Antibody Fv variants against the archaeal toxin RelE

The binder covers a largely helical surface of the addiction module toxin RelE from Archaea, where hydrophobic side chains from the helices and a neighboring strand lie among lysines and acidic residues. The binder is an antibody Fv with a heavy chain (HC) and a light chain (LC). All structures and effects described here are computed predictions, untested by experiment.

Target sequence: MYNLDIKPEADKIFSKLSKKNKKQLAIIYKKIEEIRNNPEHDYKFLRTPLQSFKRVHIDKHFVLIFKIDHENEIVDIYYFDHHDKVYEWQPKE

Starting design: VH: QVQLVQSGAEVKKPGASVKVSCKAFGYGYTPQDIHWVRQAPGQGLEWVGWISHDGSETNYAQKFQGRVTMTRDTSISTAYMELSRLRSDDTAVYYCARGTELLDTLDIWGQGTMVTVSS VL: DIQMTQSPSSVSASVGDRVTIACRASESVYIYLNWYQQRPGKAPQLLIYAVDKLHSGVPSRFSGSGSGTDFTLTINSLQPEDFATYYCQQNFREPDTFGGGTKLEIK

Predicted starting complex, target first:
Amino acid sequence: MYNLDIKPEADKIFSKLSKKNKKQLAIIYKKIEEIRNNPEHDYKFLRTPLQSFKRVHIDKHFVLIFKIDHENEIVDIYYFDHHDKVYEWQPKE
Amino acid sequence: QVQLVQSGAEVKKPGASVKVSCKAFGYGYTPQDIHWVRQAPGQGLEWVGWISHDGSETNYAQKFQGRVTMTRDTSISTAYMELSRLRSDDTAVYYCARGTELLDTLDIWGQGTMVTVSS
Amino acid sequence: DIQMTQSPSSVSASVGDRVTIACRASESVYIYLNWYQQRPGKAPQLLIYAVDKLHSGVPSRFSGSGSGTDFTLTINSLQPEDFATYYCQQNFREPDTFGGGTKLEIK
């Protein structure tokens, strides 16, 4: 199982969910665990210019954005939001 | 390895206040939520409350509301719990514990601080 | 508040025995169910989180199971270091609450 690294932006989002919607956070946790156990799966990428990022759906309408570092065996979690807002996302390098 | 180190034992009289410190040490430490849990002699564990990683938010169990204040100074990686108007049934070991990022599970605990309240 | 009821309150067992400890929540806590081990005179230590996930460094003889309101800690093949008090805890809704504890003693 790969290690987990939660980037600052995602950490803030998950902190809010831990207070406002623990049920959704539990679903996110289970998906992250699934990714950490199946890092070789062909996850879909975001569109240009964000095509270096992978994504999965949560609750049909939400998207979790991540990268997989196979060299170091780390899953890096970057963002989570409603799919309508993900195309507005501007990651920090 | 992250460690939480707490201040030493305190003996107080009823009506006094106590302030317990909890300092984080370790390579790669990032601020995390800090919970406080107490244990009276021979008894189980009781959650007192919690302070957010940046100190901006707190929540206390109802029975402590109005008597407990949790603060932190992130520049020195230290959290504090102050309990006022002490009474004999506040005699307990007080633990600080770190919450994990996703599920807020208490994965690292301080060694505990014995607070004895007696006349 | 969510009440956590733990049983038994104590159990006497021998090295090599299998022990189960039950924990019941007064309402569903989803996956927010954790187990802690406390040795005499020591701080509690995380054992299991999210119902069935072993914390780093915890031996595989420990396992958790259950869902919703009913949860179980199982210790296969007890070792001398396992004689301690065990607490379940919910952290779904504040205030966080603990079970009353189960003291596991050498027979």

Residues are numbered sequentially along each chain, and those without an HC or LC label belong to RelE. Each candidate is built on and compared with the template, the best design so far, which is initially the starting design.

The first candidate has tyrosine in place of HC Leu102 in CDR-H3 and arginine in place of LC Tyr30 in CDR-L1. The leucine rests against Ile6 and Phe14, while the original tyrosine lies along Lys23 and hydrogen-bonds to it. The pair is predicted to be strongly deleterious and is dropped. No reliable complex emerges, so crowding at the hydrophobic patch and loss of the Lys23 bond are only possible explanations.

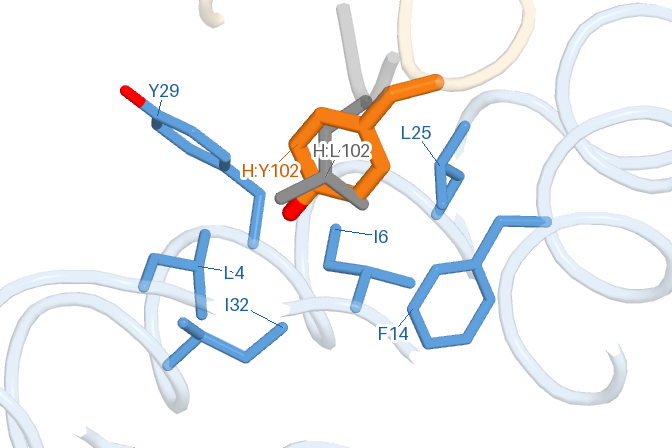
Tyrosine (orange) in place of HC Leu102 (gray), with target residues including Ile6, Phe14 and Tyr29 in blue. In every panel, a dashed line is a polar contact in that particular model; the discussion ignores those that don't recur across predictions.

The next candidate puts isoleucine in place of HC Glu101 and methionine in place of HC Leu102. The glutamate touches Ile6 and sits near the like-charged Asp11, and the leucine contacts Ile6 and Phe14. This combination is computed to be favorable and becomes the template. HC Ile101 only grazes Ile6 and Asp11, but HC Met102 keeps the leucine's partners and extends to Leu25, Tyr29 and Ile32. Relief of charge repulsion and the reach of a flexible side chain could each contribute.

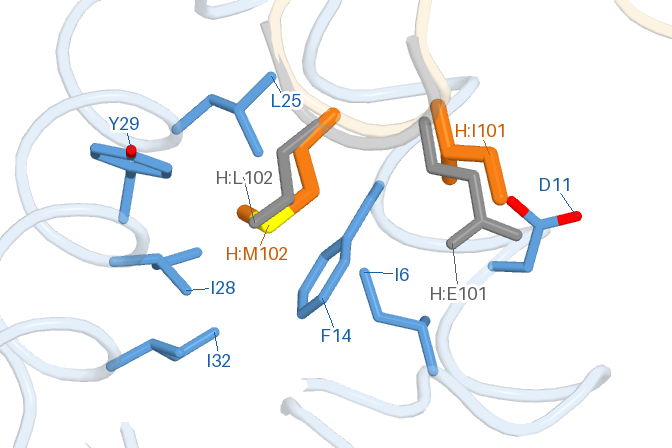
Isoleucine in place of HC Glu101 and methionine in place of HC Leu102, with target Ile6, Asp11, Phe14 and Tyr29.

Tyrosine in place of LC Ile31 is paired with leucine in place of framework residue LC Tyr49. The isoleucine contacts Ala26 and Tyr29, and the framework tyrosine skims Tyr29. The predicted effect is neutral, so the template stands. LC Tyr31 meets Ala26 and Lys30, and LC Asp52 gains a salt bridge to Lys30. Losses may offset this: HC Trp50 leaves Lys19, HC Met102 leaves Leu25, and LC Tyr30 no longer hydrogen-bonds to Lys23.

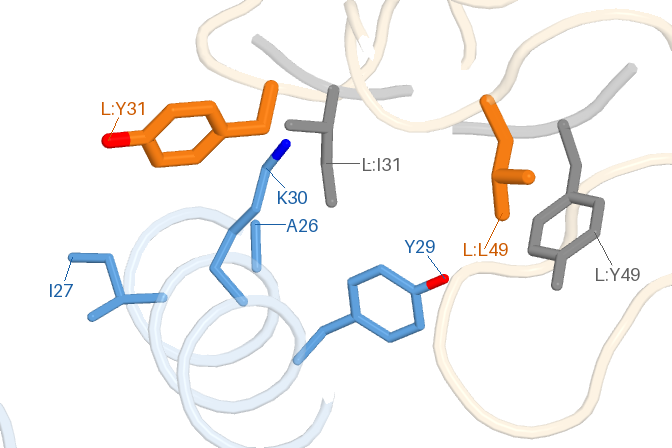
Tyrosine in place of LC Ile31 and leucine in place of LC Tyr49, near target Ala26, Tyr29 and Lys30.

Another candidate carries phenylalanine in place of both HC Met102 and LC Tyr32. The methionine spans the hydrophobic patch, while the tyrosine lies against Lys22 and Ala26 and hydrogen-bonds to the Lys22 backbone. The result is computed to be unfavorable and is not kept. Both rings retain their predecessors' packing partners, but the hydrogen bond disappears. The cost may come from the missing hydroxyl or from a rigid ring fitting the patch less well.

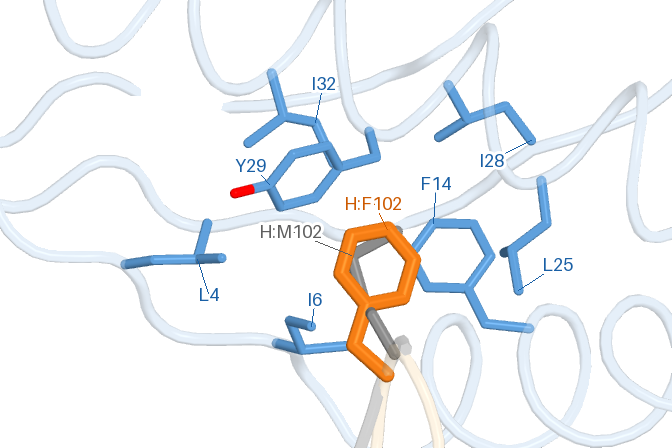
Phenylalanine in place of HC Met102, among target Ile6, Phe14, Leu25, Tyr29 and Ile32.

Asparagine in place of LC Tyr32 comes with tryptophan in place of LC Asn91 in CDR-L3. Both original residues hydrogen-bond to Lys22, and the tyrosine also covers Ala26. These substitutions are predicted to be highly deleterious and are discarded. The binder cannot be placed with confidence; removing one ring and adding a larger one nearby plausibly disrupts the fit around Lys22.

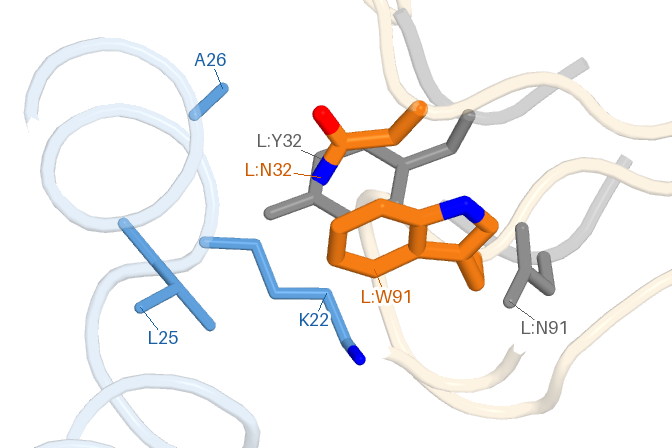
Asparagine in place of LC Tyr32 and tryptophan in place of LC Asn91, with target Lys22, Leu25 and Ala26.

The following candidate has tyrosine in place of HC Leu103 and methionine in place of LC Ile31. Both original side chains lean on Tyr29, with the isoleucine also reaching Ala26. The computed effect is strongly unfavorable, leaving the template unchanged. No dependable structure shows why, although either replacement could disturb packing around Tyr29.

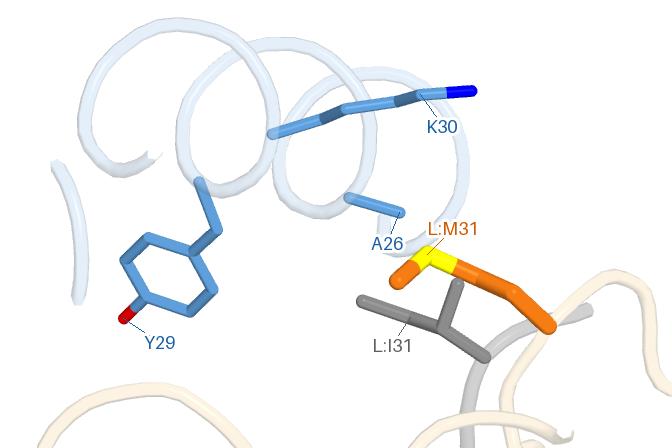
Methionine in place of LC Ile31, beside target Ala26, Tyr29 and Lys30.

In CDR-H2, arginine is introduced in place of HC His53, which has no consistent contact with RelE. This single substitution is predicted to be beneficial and is carried forward. HC Arg53 forms a salt bridge with Asp11, suggesting that the longer, positively charged side chain reaches a carboxylate that histidine leaves unused.

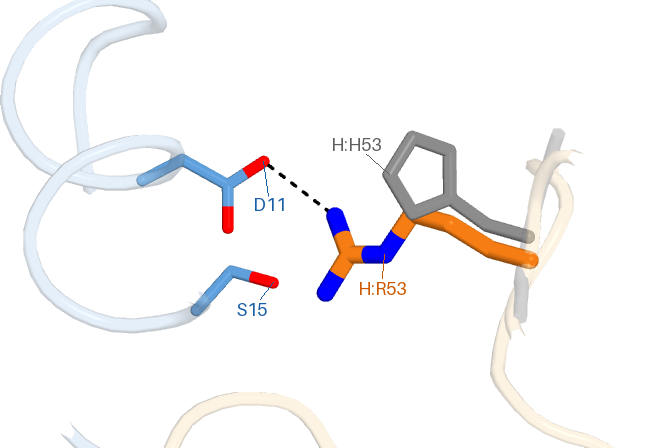
Arginine in place of HC His53, with target Asp11 and Ser15.

Threonine in place of LC Ile31 is combined with serine in place of LC Tyr49. The isoleucine sits against Ala26 and Tyr29, while the tyrosine only brushes Tyr29. The pair is computed to be unfavorable and is set aside. LC Thr31 keeps just a marginal contact with Ala26, and LC Ser49 has no steady partner. Elsewhere, Lys19 trades its contact with HC Trp50 for a salt bridge to HC Glu57, and LC Lys53 settles against Glu33. The smaller, polar side chains probably leave the helix less well covered.

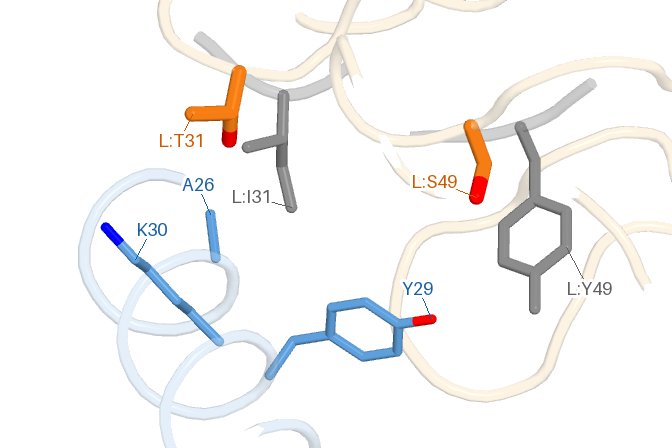
Threonine in place of LC Ile31 and serine in place of LC Tyr49, near target Ala26, Tyr29 and Lys30.

Serine in place of HC Arg53 changes the residue that pairs with Asp11. The prediction is deleterious, and arginine stays. Serine makes no lasting contact with the target, which supports the salt bridge as the source of arginine's advantage.

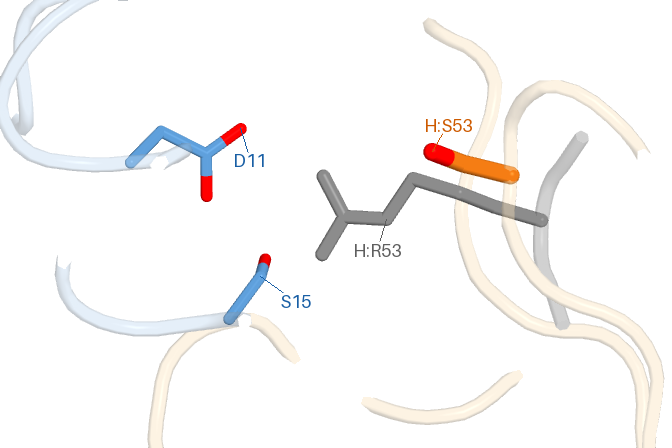
Serine in place of HC Arg53, with target Asp11 and Ser15.

The next substitution is tyrosine in place of HC Ile101, which lightly touches Ile6 and Asp11. It is computed to be unfavorable, so isoleucine is retained. The ring grazes only Asp11. A compact aliphatic group may fit better beside Ile6, though such faint contacts explain little.

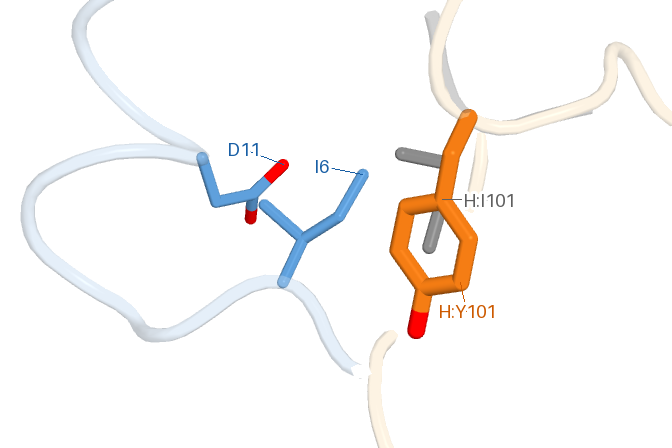
Tyrosine in place of HC Ile101, beside target Ile6 and Asp11.

Asparagine in place of LC Tyr30 is paired with aspartate in place of LC Asn91. The tyrosine contacts and hydrogen-bonds to Lys23, and LC Asn91 bonds to Lys22 through its own backbone. This candidate is predicted to be beneficial and becomes the template. LC Asn30 only skims Lys23, Ala26 and Lys30, while LC Asp91 keeps the backbone bond. CDR-H3 gains packing, with HC Ile101 against Ile6, HC Met102 against Ile28 and HC Leu103 against Leu25. Added negative charge may suit the nearby lysines, and the smaller residue at LC position 30 may let the Fv sit closer, but the two effects cannot be separated.

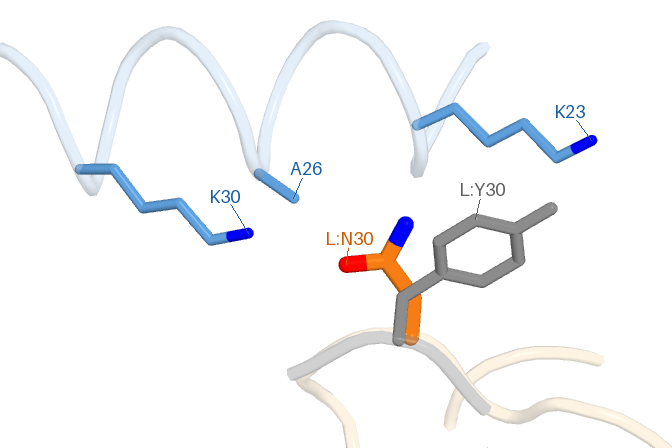
Asparagine in place of LC Tyr30, with target Lys23, Ala26 and Lys30.

A further candidate has arginine in place of HC Gln32 in CDR-H1 and leucine in place of HC Met102. The glutamine has no regular target partner, whereas the methionine touches Ile6, Phe14, Leu25, Ile28, Tyr29 and Ile32. Together the substitutions are predicted to be neutral, and neither is adopted. HC Arg32 also lacks a partner, and HC Leu102 reaches only Ile6, Phe14 and Tyr29. New contacts of HC Ile101 with Asp11 and LC Ala50 with Tyr29 may compensate, or methionine's extra reach may matter little.

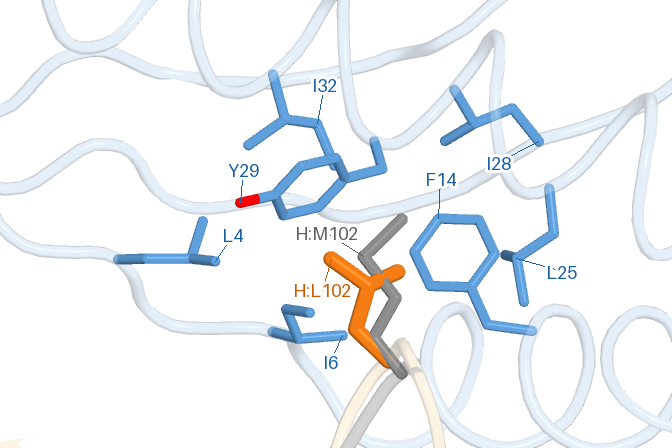
Leucine in place of HC Met102, among target Leu4, Ile6, Phe14, Leu25 and Tyr29.

Leucine in place of HC Met102 is then combined with methionine in place of LC Lys53 in CDR-L2. HC Met102 covers the hydrophobic patch, and the lysine forms a salt bridge with Glu33. This pairing is computed to be very unfavorable and is rejected. Its binding geometry is uncertain, but because leucine is tolerated in the preceding candidate, loss of the charge opposite Glu33 is the likelier cause.

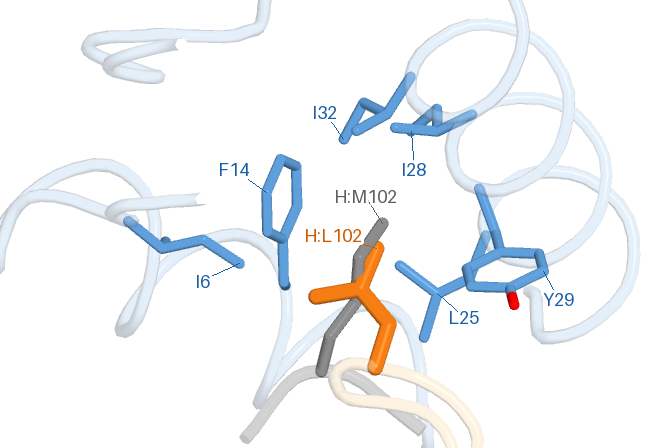
Leucine in place of HC Met102, with target Ile6, Phe14, Ile28, Tyr29 and Ile32.

Tryptophan in place of HC Arg53 accompanies asparagine in place of LC Ile31. The arginine pairs with Asp11, and the isoleucine rests on Ala26 and Tyr29. A large deleterious effect is predicted, and the template is kept. Neither new residue engages RelE steadily, and HC Asp104 loses a salt bridge to Lys19. Tyr29 gains a hydrogen bond from LC Tyr49 and a contact with LC Lys53, apparently too little to replace the lost charge pairs and packing.

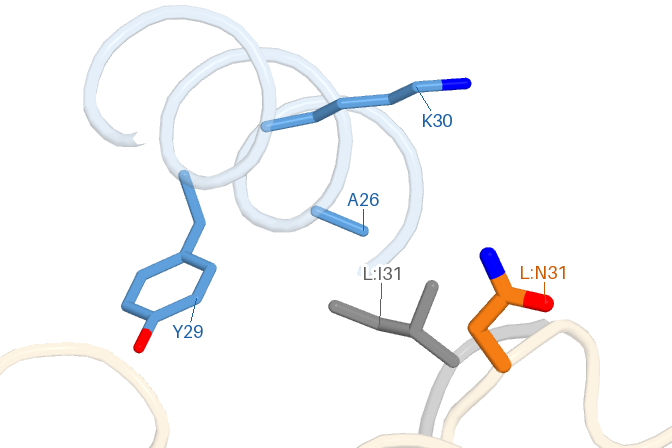
Asparagine in place of LC Ile31, beside target Ala26, Tyr29 and Lys30.

Within CDR-L1, aspartate in place of LC Asn30 is joined by phenylalanine in place of LC Tyr32. The asparagine brushes Lys23, Ala26 and Lys30, while the tyrosine contacts Lys22 and Ala26 and hydrogen-bonds to the backbone of each. The outcome is predicted to be neutral, so the template is unchanged. LC Asp30 forms a salt bridge with Lys30, and LC Phe32 lies against Lys22, Leu25 and Ala26. These gains may balance the lost hydrogen bonds.

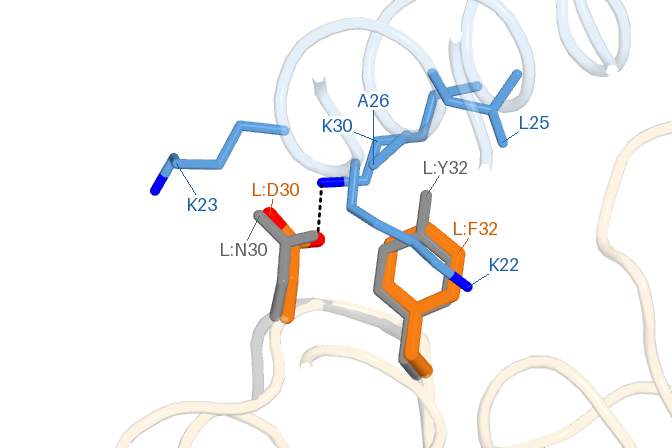
Aspartate in place of LC Asn30 and phenylalanine in place of LC Tyr32, with target Lys22, Leu25, Ala26 and Lys30.

Glutamine is introduced in place of HC Leu103, which sits against Leu25 and Tyr29. On its own, this substitution is computed to be strongly unfavorable, and it is not retained. The modelled complex is too uncertain to interpret, but a polar amide is probably a poor match for this nonpolar surface.

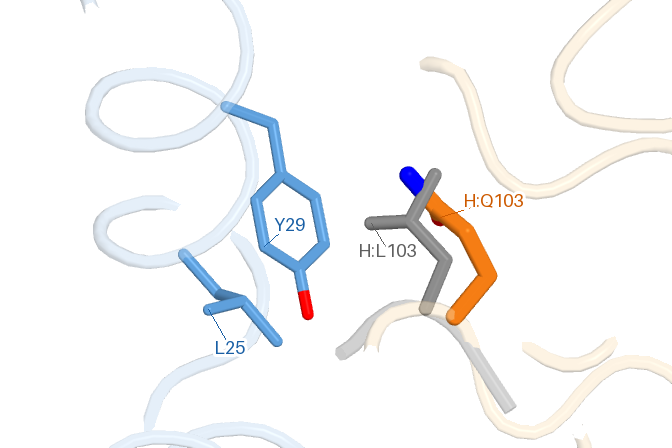
Glutamine in place of HC Leu103, near target Leu25 and Tyr29.

The best design overall has arginine in place of HC His53, isoleucine in place of HC Glu101, methionine in place of HC Leu102, asparagine in place of LC Tyr30 and aspartate in place of LC Asn91. It is computed to be far more favorable than the starting design, and its interface is modelled with confidence.

Final design: VH: QVQLVQSGAEVKKPGASVKVSCKAFGYGYTPQDIHWVRQAPGQGLEWVGWISRDGSETNYAQKFQGRVTMTRDTSISTAYMELSRLRSDDTAVYYCARGTIMLDTLDIWGQGTMVTVSS VL: DIQMTQSPSSVSASVGDRVTIACRASESVNIYLNWYQQRPGKAPQLLIYAVDKLHSGVPSRFSGSGSGTDFTLTINSLQPEDFATYYCQQDFREPDTFGGGTKLEIK

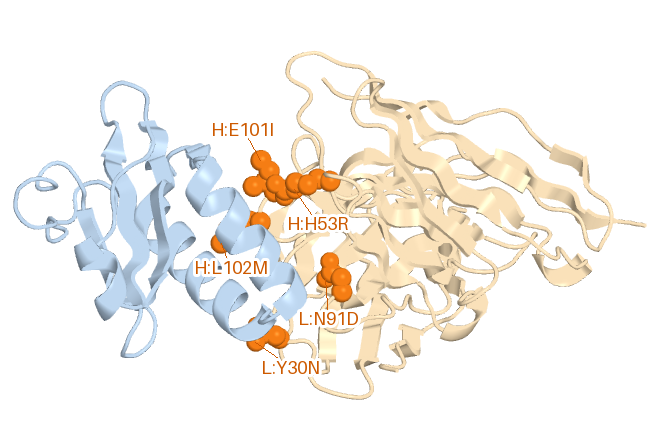
The final complex, with RelE in pale blue, the binder in pale orange and side chains that differ from the start as orange spheres.

The predictions favor a nonpolar center to the interface, with isoleucine at HC position 101 beside Ile6, methionine or possibly leucine at HC position 102 on the patch around Phe14, and leucine at HC position 103 against Leu25 and Tyr29. Along the helix, they favor keeping LC Ile31 over Ala26 and Tyr29 and an aromatic ring at LC position 32 over Lys22 and Ala26. HC Trp50 and LC Phe92 lie against target lysines but are never varied.

Around this center, the predictions favor complementary charges, most clearly HC Arg53 opposite Asp11 and probably LC Lys53 opposite Glu33. HC Asp33 and HC Asp104 pair with Lys19, and LC Asp91 near Lys22 is favored together with a small polar residue at LC position 30. Single substitutions argue against serine at HC position 53, tyrosine at HC position 101 and especially glutamine at HC position 103. Paired substitutions suggest, less firmly, avoiding an acid next to Asp11, aromatic rings at HC position 102 and small polar residues at LC positions 31 and 32.